Swaps in a Nanobody Facing a GNAT-Family N-Acetyltransferase

The target is a GNAT family N-acetyltransferase from Leuconostoc falkenbergense, and the chain used here may be only one domain of it. Enzymes of this family typically move an acetyl group from acetyl-CoA onto an amine.

Target sequence: MKSEITFLTNEDIARATALYIDVFSKAPWCEQNDYDDIFRYITRILEMNTNRCYVYKKSDHIIALALGYVKPWHLGVEYQLDNFFVDANYQGQGVGTELLASIKNDLIKNDIPAIILETEMHTPAEKFYRRNGFEGLAQQRSLALTCRLI

The site combines three kinds of surface. A greasy part is formed by F24, W29, F84 and F85, with P28 close by in a loop. A polar loop runs through A88, N89, Q91, G92 and Q93. A helical stretch from P124 to R131 carries two positive charges, K127 and R131.

The binder is a nanobody, a single antibody domain that meets its target mainly through three loops, CDR1, CDR2 and CDR3. Its residues are numbered sequentially along the chain.

Starting binder sequence: QVQLVESGGGLVQAGDSLRLSCAASGRIDDSYVVAWFRQAPGKEREFVAAINLSVDSTYYADSVRGRFTISKDNAKNTVNLRMNSLKSEDTAIYYCAAFRLSLVFDVRYPEDYDYWGQGTQVTVSS

In the starting design, S31 in CDR1 rested on target P28. In CDR2, S54 and Y59 used their side chains to hydrogen-bond to the backbone of A27 and Q91, while V55 lay against K26 and A88. CDR3 did most of the work: L103 sat among F24, W29 and F85, V104 met F84, A125, F128 and Y129, F105 covered Q91 and G92, and the acids E111, D112 and D114 paired with R131 or K127. All the structures and outcomes here were computed, not measured; they are likely, but nobody has verified them at the bench. Each trial was compared with the running best, which at the outset was the starting design.

The first trial made two swaps in CDR3, F105→S and Y109→R. Grafting the pair onto the running best was predicted to loosen its grip on the target by a large margin, so the pair was dropped. F105 had covered Q91 and G92, and Y109 had rested on R131; with the swaps, the model found no placement it could trust. Arginine at 109 would put one positive charge near another, a likely source of trouble, though the trial cannot separate it from the loss of the F105 ring.

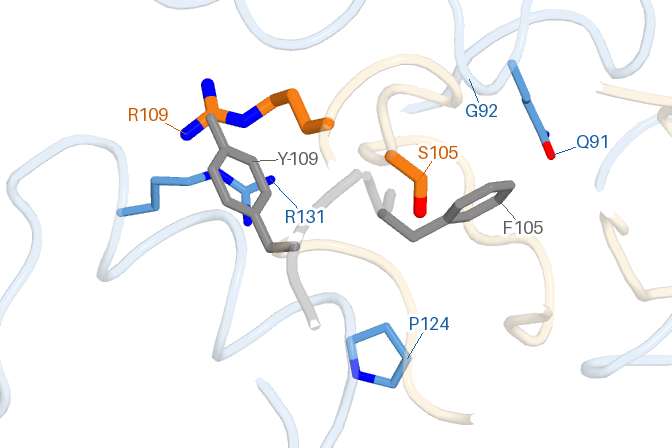
F105→S and Y109→R, with the old side chains in gray, the new ones in orange and target residues Q91, G92, P124 and R131 in blue. In every panel, a dashed line is a polar contact in that particular model; the text follows the consensus of the predictions, so the two can differ.

The second trial paired N52→S in CDR2 with L103→S in CDR3. What happened to predicted binding was that it went down, far down, and the running best stayed as it was. N52 had made only slight contact with A88 and Q91, whereas L103 had sat against F24, W29 and F85. No reliable pose came back. Serine is small and polar, so it probably suits that greasy group poorly, but the two swaps were not tested apart.

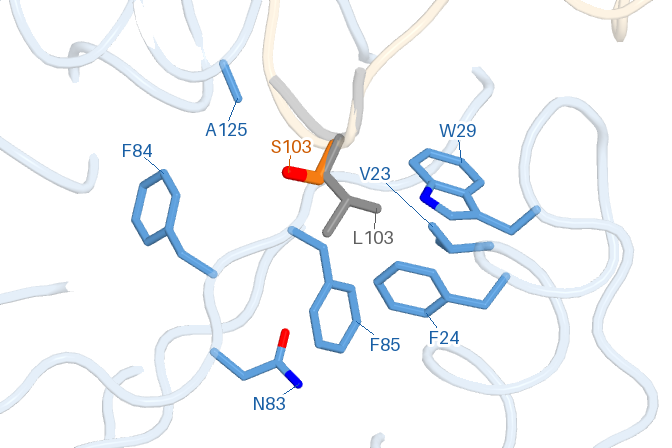
L103→S beside target residues V23, F24, W29, N83, F84, F85 and A125.

Next came two neighbors in CDR3, V104→I and F105→P. Introduce them together and what you get is a steep predicted decline in binding; neither was kept. V104 had touched F84, A125, F128 and Y129, and F105 had touched Q91 and G92, but the changed design gave no dependable interface to compare. Isoleucine is only slightly larger than valine, while proline removes an aromatic ring, so the second swap is the more drastic. That is a suspicion, not a finding.

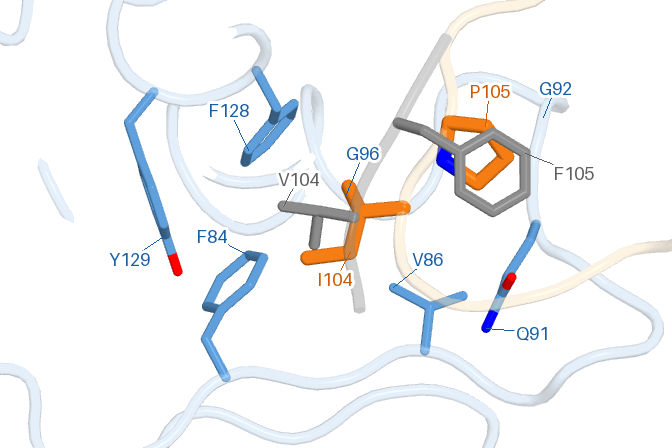
V104→I and F105→P near target residues F84, V86, Q91, G92, G96, F128 and Y129.

The fourth trial was a single swap in CDR2, S57→T. Grafting it onto the running best was predicted to improve its grip on the target, and the new design became the running best. S57 had lightly touched A88 and N89; T57 kept both contacts and lightly reached Q93 as well. Threonine keeps serine's hydroxyl and adds a methyl group, which may account for the extra contact, although such light touches explain the gain only in part.

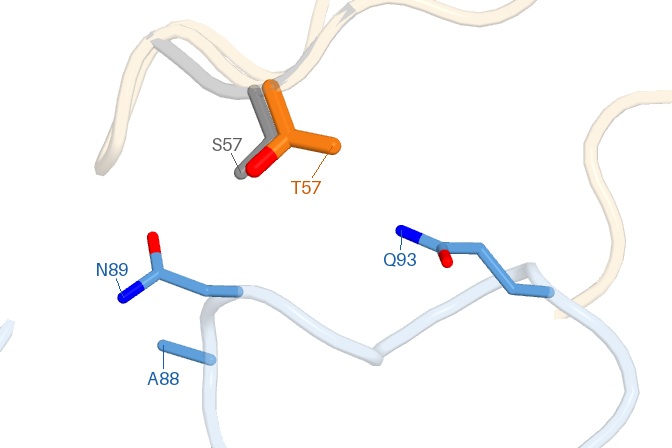
S57→T beside target residues A88, N89 and Q93.

With T57 in place, the next trial combined Y59→R in CDR2 with Y109→R in CDR3. What happened to predicted binding was that it went down sharply, and the running best was retained. Y59 had hydrogen-bonded to the backbone of Q91 and lain against Q91, G92 and Q93, while Y109 had rested on R131. The model could no longer place the binder with confidence. Both swaps trade an aromatic ring for a flexible charged chain, a plausible cause, but the blame cannot be divided between them.

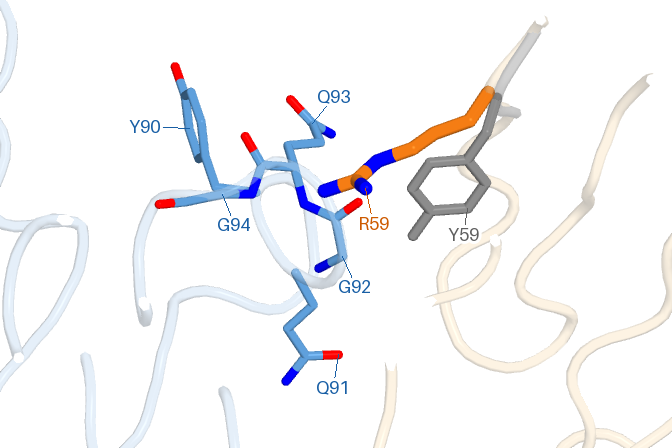
Y59→R, laid onto the earlier design's pose, with target residues Y90, Q91, G92, Q93 and G94.

The sixth trial joined N52→W in CDR2 to R100→K in CDR3. Introduce the pair and what you get is a large predicted decline in binding, so the running best did not change. N52 had only grazed A88 and Q91, and R100 had only grazed P28 and P124. No trustworthy pose emerged. Lysine keeps arginine's positive charge, so the much bulkier tryptophan is the more obvious suspect, though it was never tried alone.

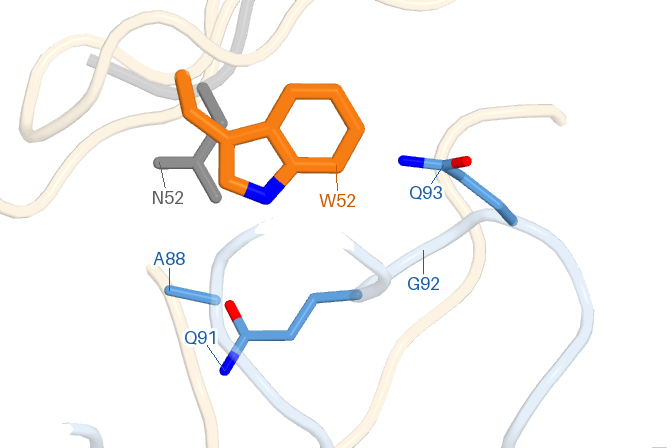
N52→W near target residues A88, Q91, G92 and Q93.

The seventh trial made two conservative swaps in CDR3, L101→V and F105→Y. Grafting them onto the running best was predicted to loosen its grip on the target severely, and they were set aside. This time the contacts could be read. V101 still met P28, but Y105 kept only Q91 and lost G92. Elsewhere, S54 lost its hydrogen bond to the backbone of A27, while S31 gained contact with A27 and R100 with P28. The lost contacts fit the direction of the result, but hardly its size, and they do not show which swap mattered more.

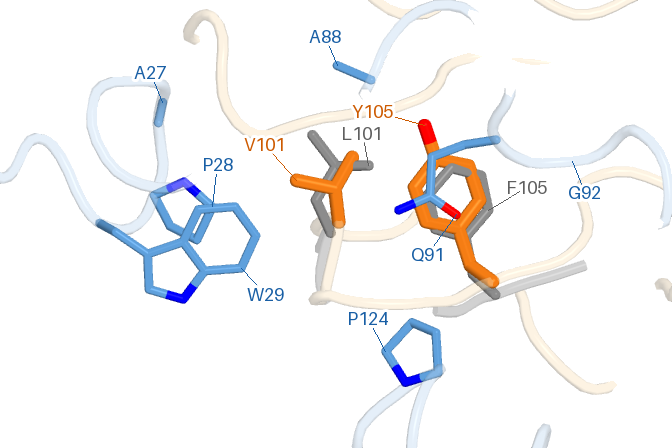
L101→V and F105→Y near target residues A27, P28, W29, A88, Q91, G92 and P124.

The eighth trial was V104→M alone, in CDR3. What happened to predicted binding was that it stayed about where it was, and V104 was kept. M104 held every contact V104 had made, added V86, and formed a backbone-to-backbone hydrogen bond with A125. Against that, nearby S102 no longer lay against A125. Methionine is also greasy, so it probably suits this surface about as well as valine does.

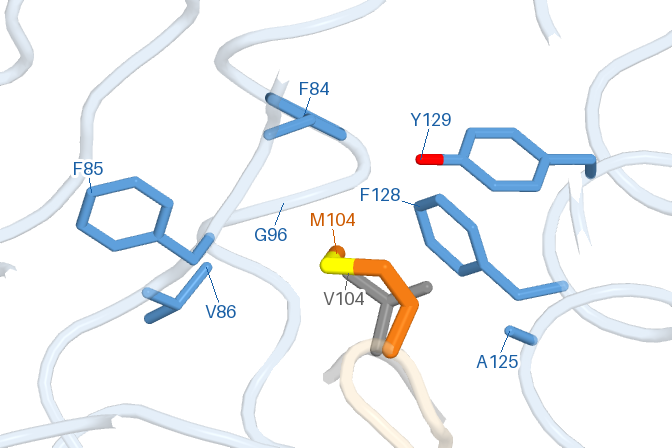
V104→M beside target residues F84, F85, V86, G96, A125, F128 and Y129.

Another single swap in CDR3 followed, V107→P. Introduce it and what you get is a large predicted decline in binding; it was not carried forward. V107 had no steady contact with the target, and P107 actually gained one, with G92. The contacts therefore do not explain the loss. Proline restricts the backbone, so it may have disturbed the shape of the loop.

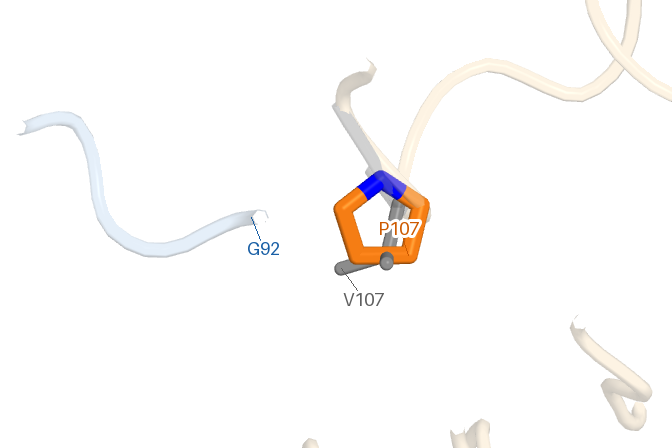
V107→P beside target residue G92.

The tenth trial replaced an acid in CDR3, D112→W. Grafting this swap onto the running best was predicted to loosen its grip on the target greatly, and D112 stayed. D112 had lain against K127 and formed a salt bridge with R131. With tryptophan, no convincing pose was found. Tryptophan has no negative charge to offer these two basic residues, which is the likeliest reason for the loss.

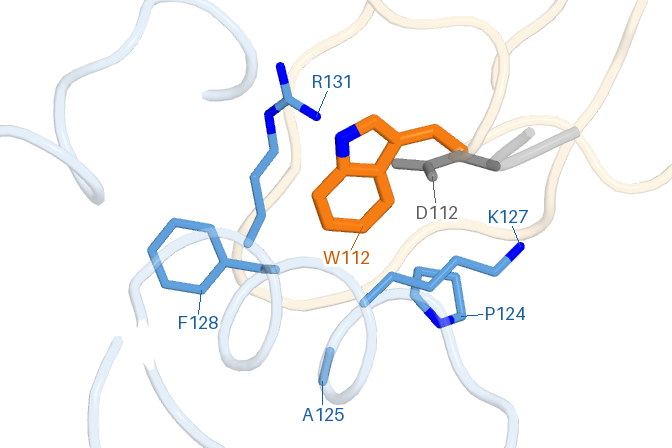
D112→W near target residues P124, A125, K127, F128 and R131.

The next trial returned to CDR2 with S54→M and Y59→H. What happened to predicted binding was that it went down by a wide margin, leaving the running best in place. S54 and Y59 had each hydrogen-bonded to the target's backbone, at A27 and Q91, and Y59 had also covered Q91, G92 and Q93. The model lost any firm placement. Methionine lacks serine's hydroxyl, so the bond to A27 would be hard to replace, but the share due to Y59→H is unknown.

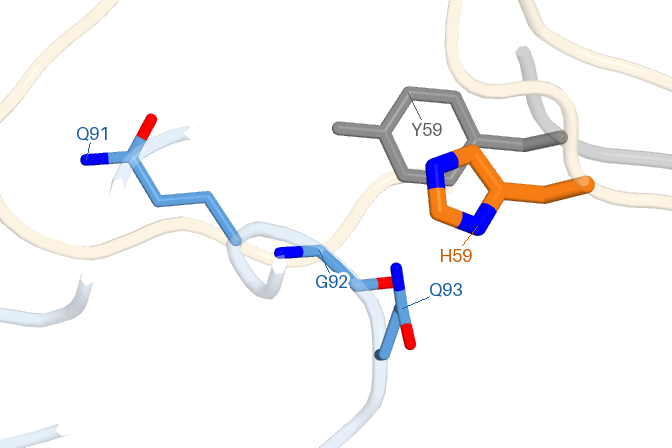
Y59→H beside target residues Q91, G92 and Q93.

The twelfth trial was Y109→F in CDR3. Introduce it and what you get is essentially no shift in predicted binding, so Y109 was kept. Both side chains rested on R131. The swap removes only a hydroxyl, which suggests that the aromatic ring matters more here than the polar group on it.

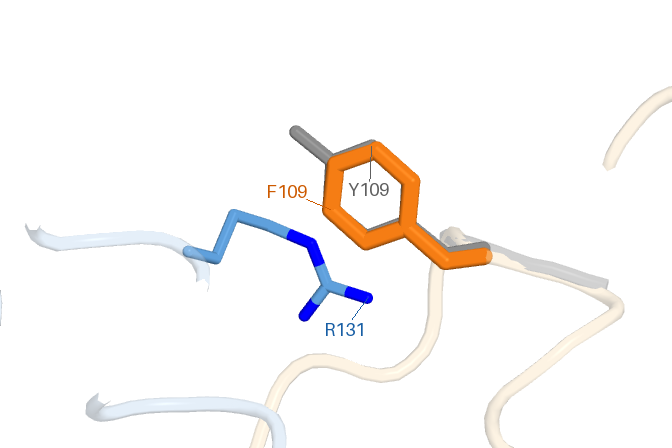
Y109→F beside target residue R131.

The thirteenth trial tested F105→L by itself. Grafting it onto the running best was predicted to loosen its grip on the target badly, and F105 remained. F105 had covered Q91 and G92, and with leucine no reliable pose was recovered. Leucine is greasy but has no aromatic ring, so the flat face of phenylalanine is probably part of what this spot needs.

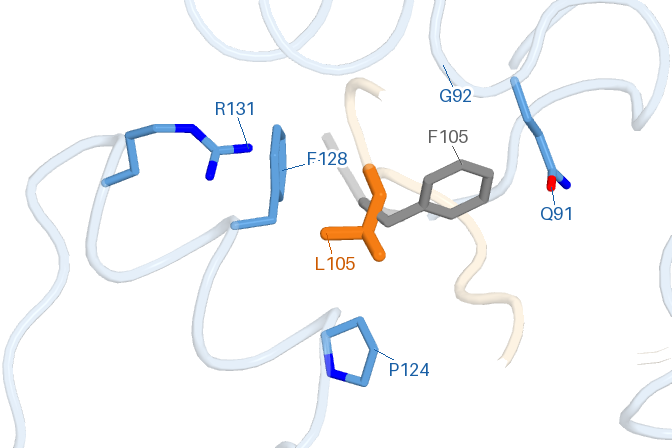
F105→L near target residues Q91, G92, P124, F128 and R131.

Next, D30→T in CDR1 was combined with S54→D in CDR2. What happened to predicted binding was that it went far down, and neither swap was adopted. D30 had slightly touched A27, and S54 had hydrogen-bonded to that residue's backbone and rested on it. No firm pose survived. Together the swaps remove a negative charge at one position and add one at the other, but the contacts do not show which change did the harm.

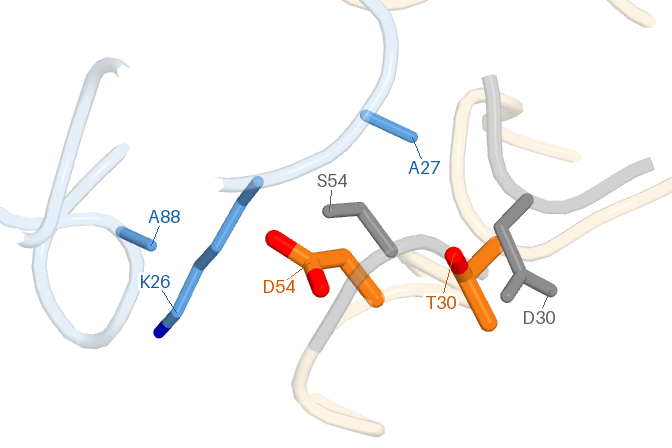
D30→T and S54→D near target residues K26, A27 and A88.

The fifteenth trial made two swaps in CDR3, L101→I and R108→N. Introduce them and what you get is a predicted improvement in binding, and the pair joined the running best. L101 had met P28; I101 met both P28 and W29. Position 108 had no steady target contact before or after. Elsewhere, the backbone of L103 gained a hydrogen bond to Q91, and D106 gained a salt bridge with R131. Isoleucine's greasy side chain suits its two neighbors, but the trial does not say how much of the gain belongs to each swap.

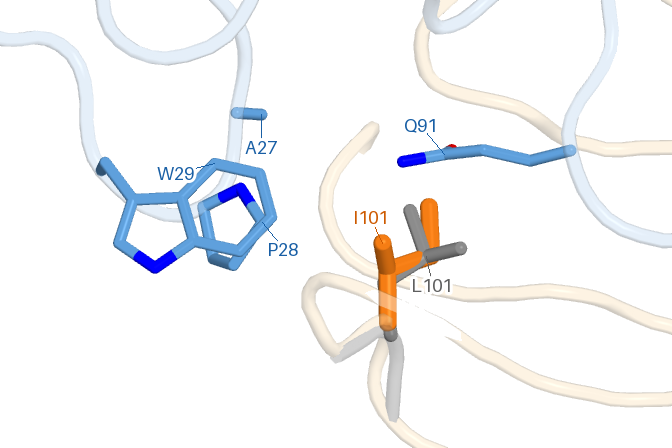
L101→I beside target residues A27, P28, W29 and Q91.

That design, carrying S57→T, L101→I and R108→N, was the best overall. It was predicted to bind far better than the start, with moderate confidence in its modelled interface.

Final binder sequence: QVQLVESGGGLVQAGDSLRLSCAASGRIDDSYVVAWFRQAPGKEREFVAAINLSVDTTYYADSVRGRFTISKDNAKNTVNLRMNSLKSEDTAIYYCAAFRISLVFDVNYPEDYDYWGQGTQVTVSS

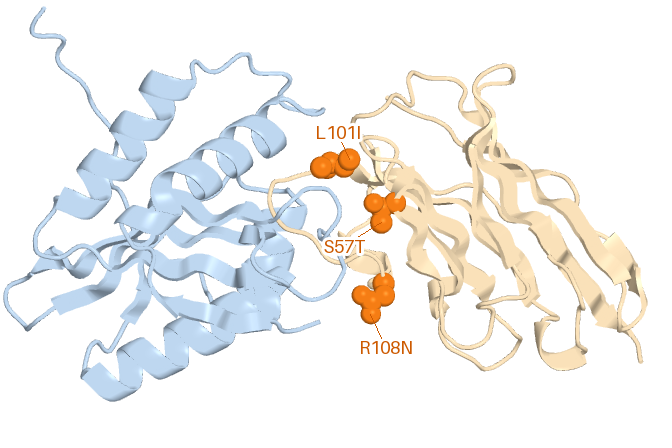
The whole final complex, with the target in pale blue, the binder in pale orange and the side chains that differ from the start as orange spheres.

Taken together, the predictions favor a binder that matches each part of the site with its own chemistry. Against F24, W29 and F85 they favor a greasy residue at 103, though its replacement by serine was tested only alongside another swap. Position 104 also suits a greasy side chain, with valine and methionine about equal. At 101, isoleucine looks promising against P28 and W29, though it arrived together with R108→N.

Beside Q91 and G92, phenylalanine at 105 is the safest choice: leucine alone was predicted to be far worse, and serine, proline and tyrosine all appeared in losing pairs. Y59 and S54 are best left alone, since every pair that changed either one fared far worse, though neither was tested singly. Threonine at 57 is favored over serine.

Near K127 and R131, the predictions favor keeping the acid at 112 and an aromatic ring at 109, where tyrosine and phenylalanine did equally well. Arginine at 109 is best avoided, with the caution that it was tried only in pairs. Proline at 107 is also one to avoid, a reminder that a residue with no steady contact of its own can still matter to the loop that carries the others.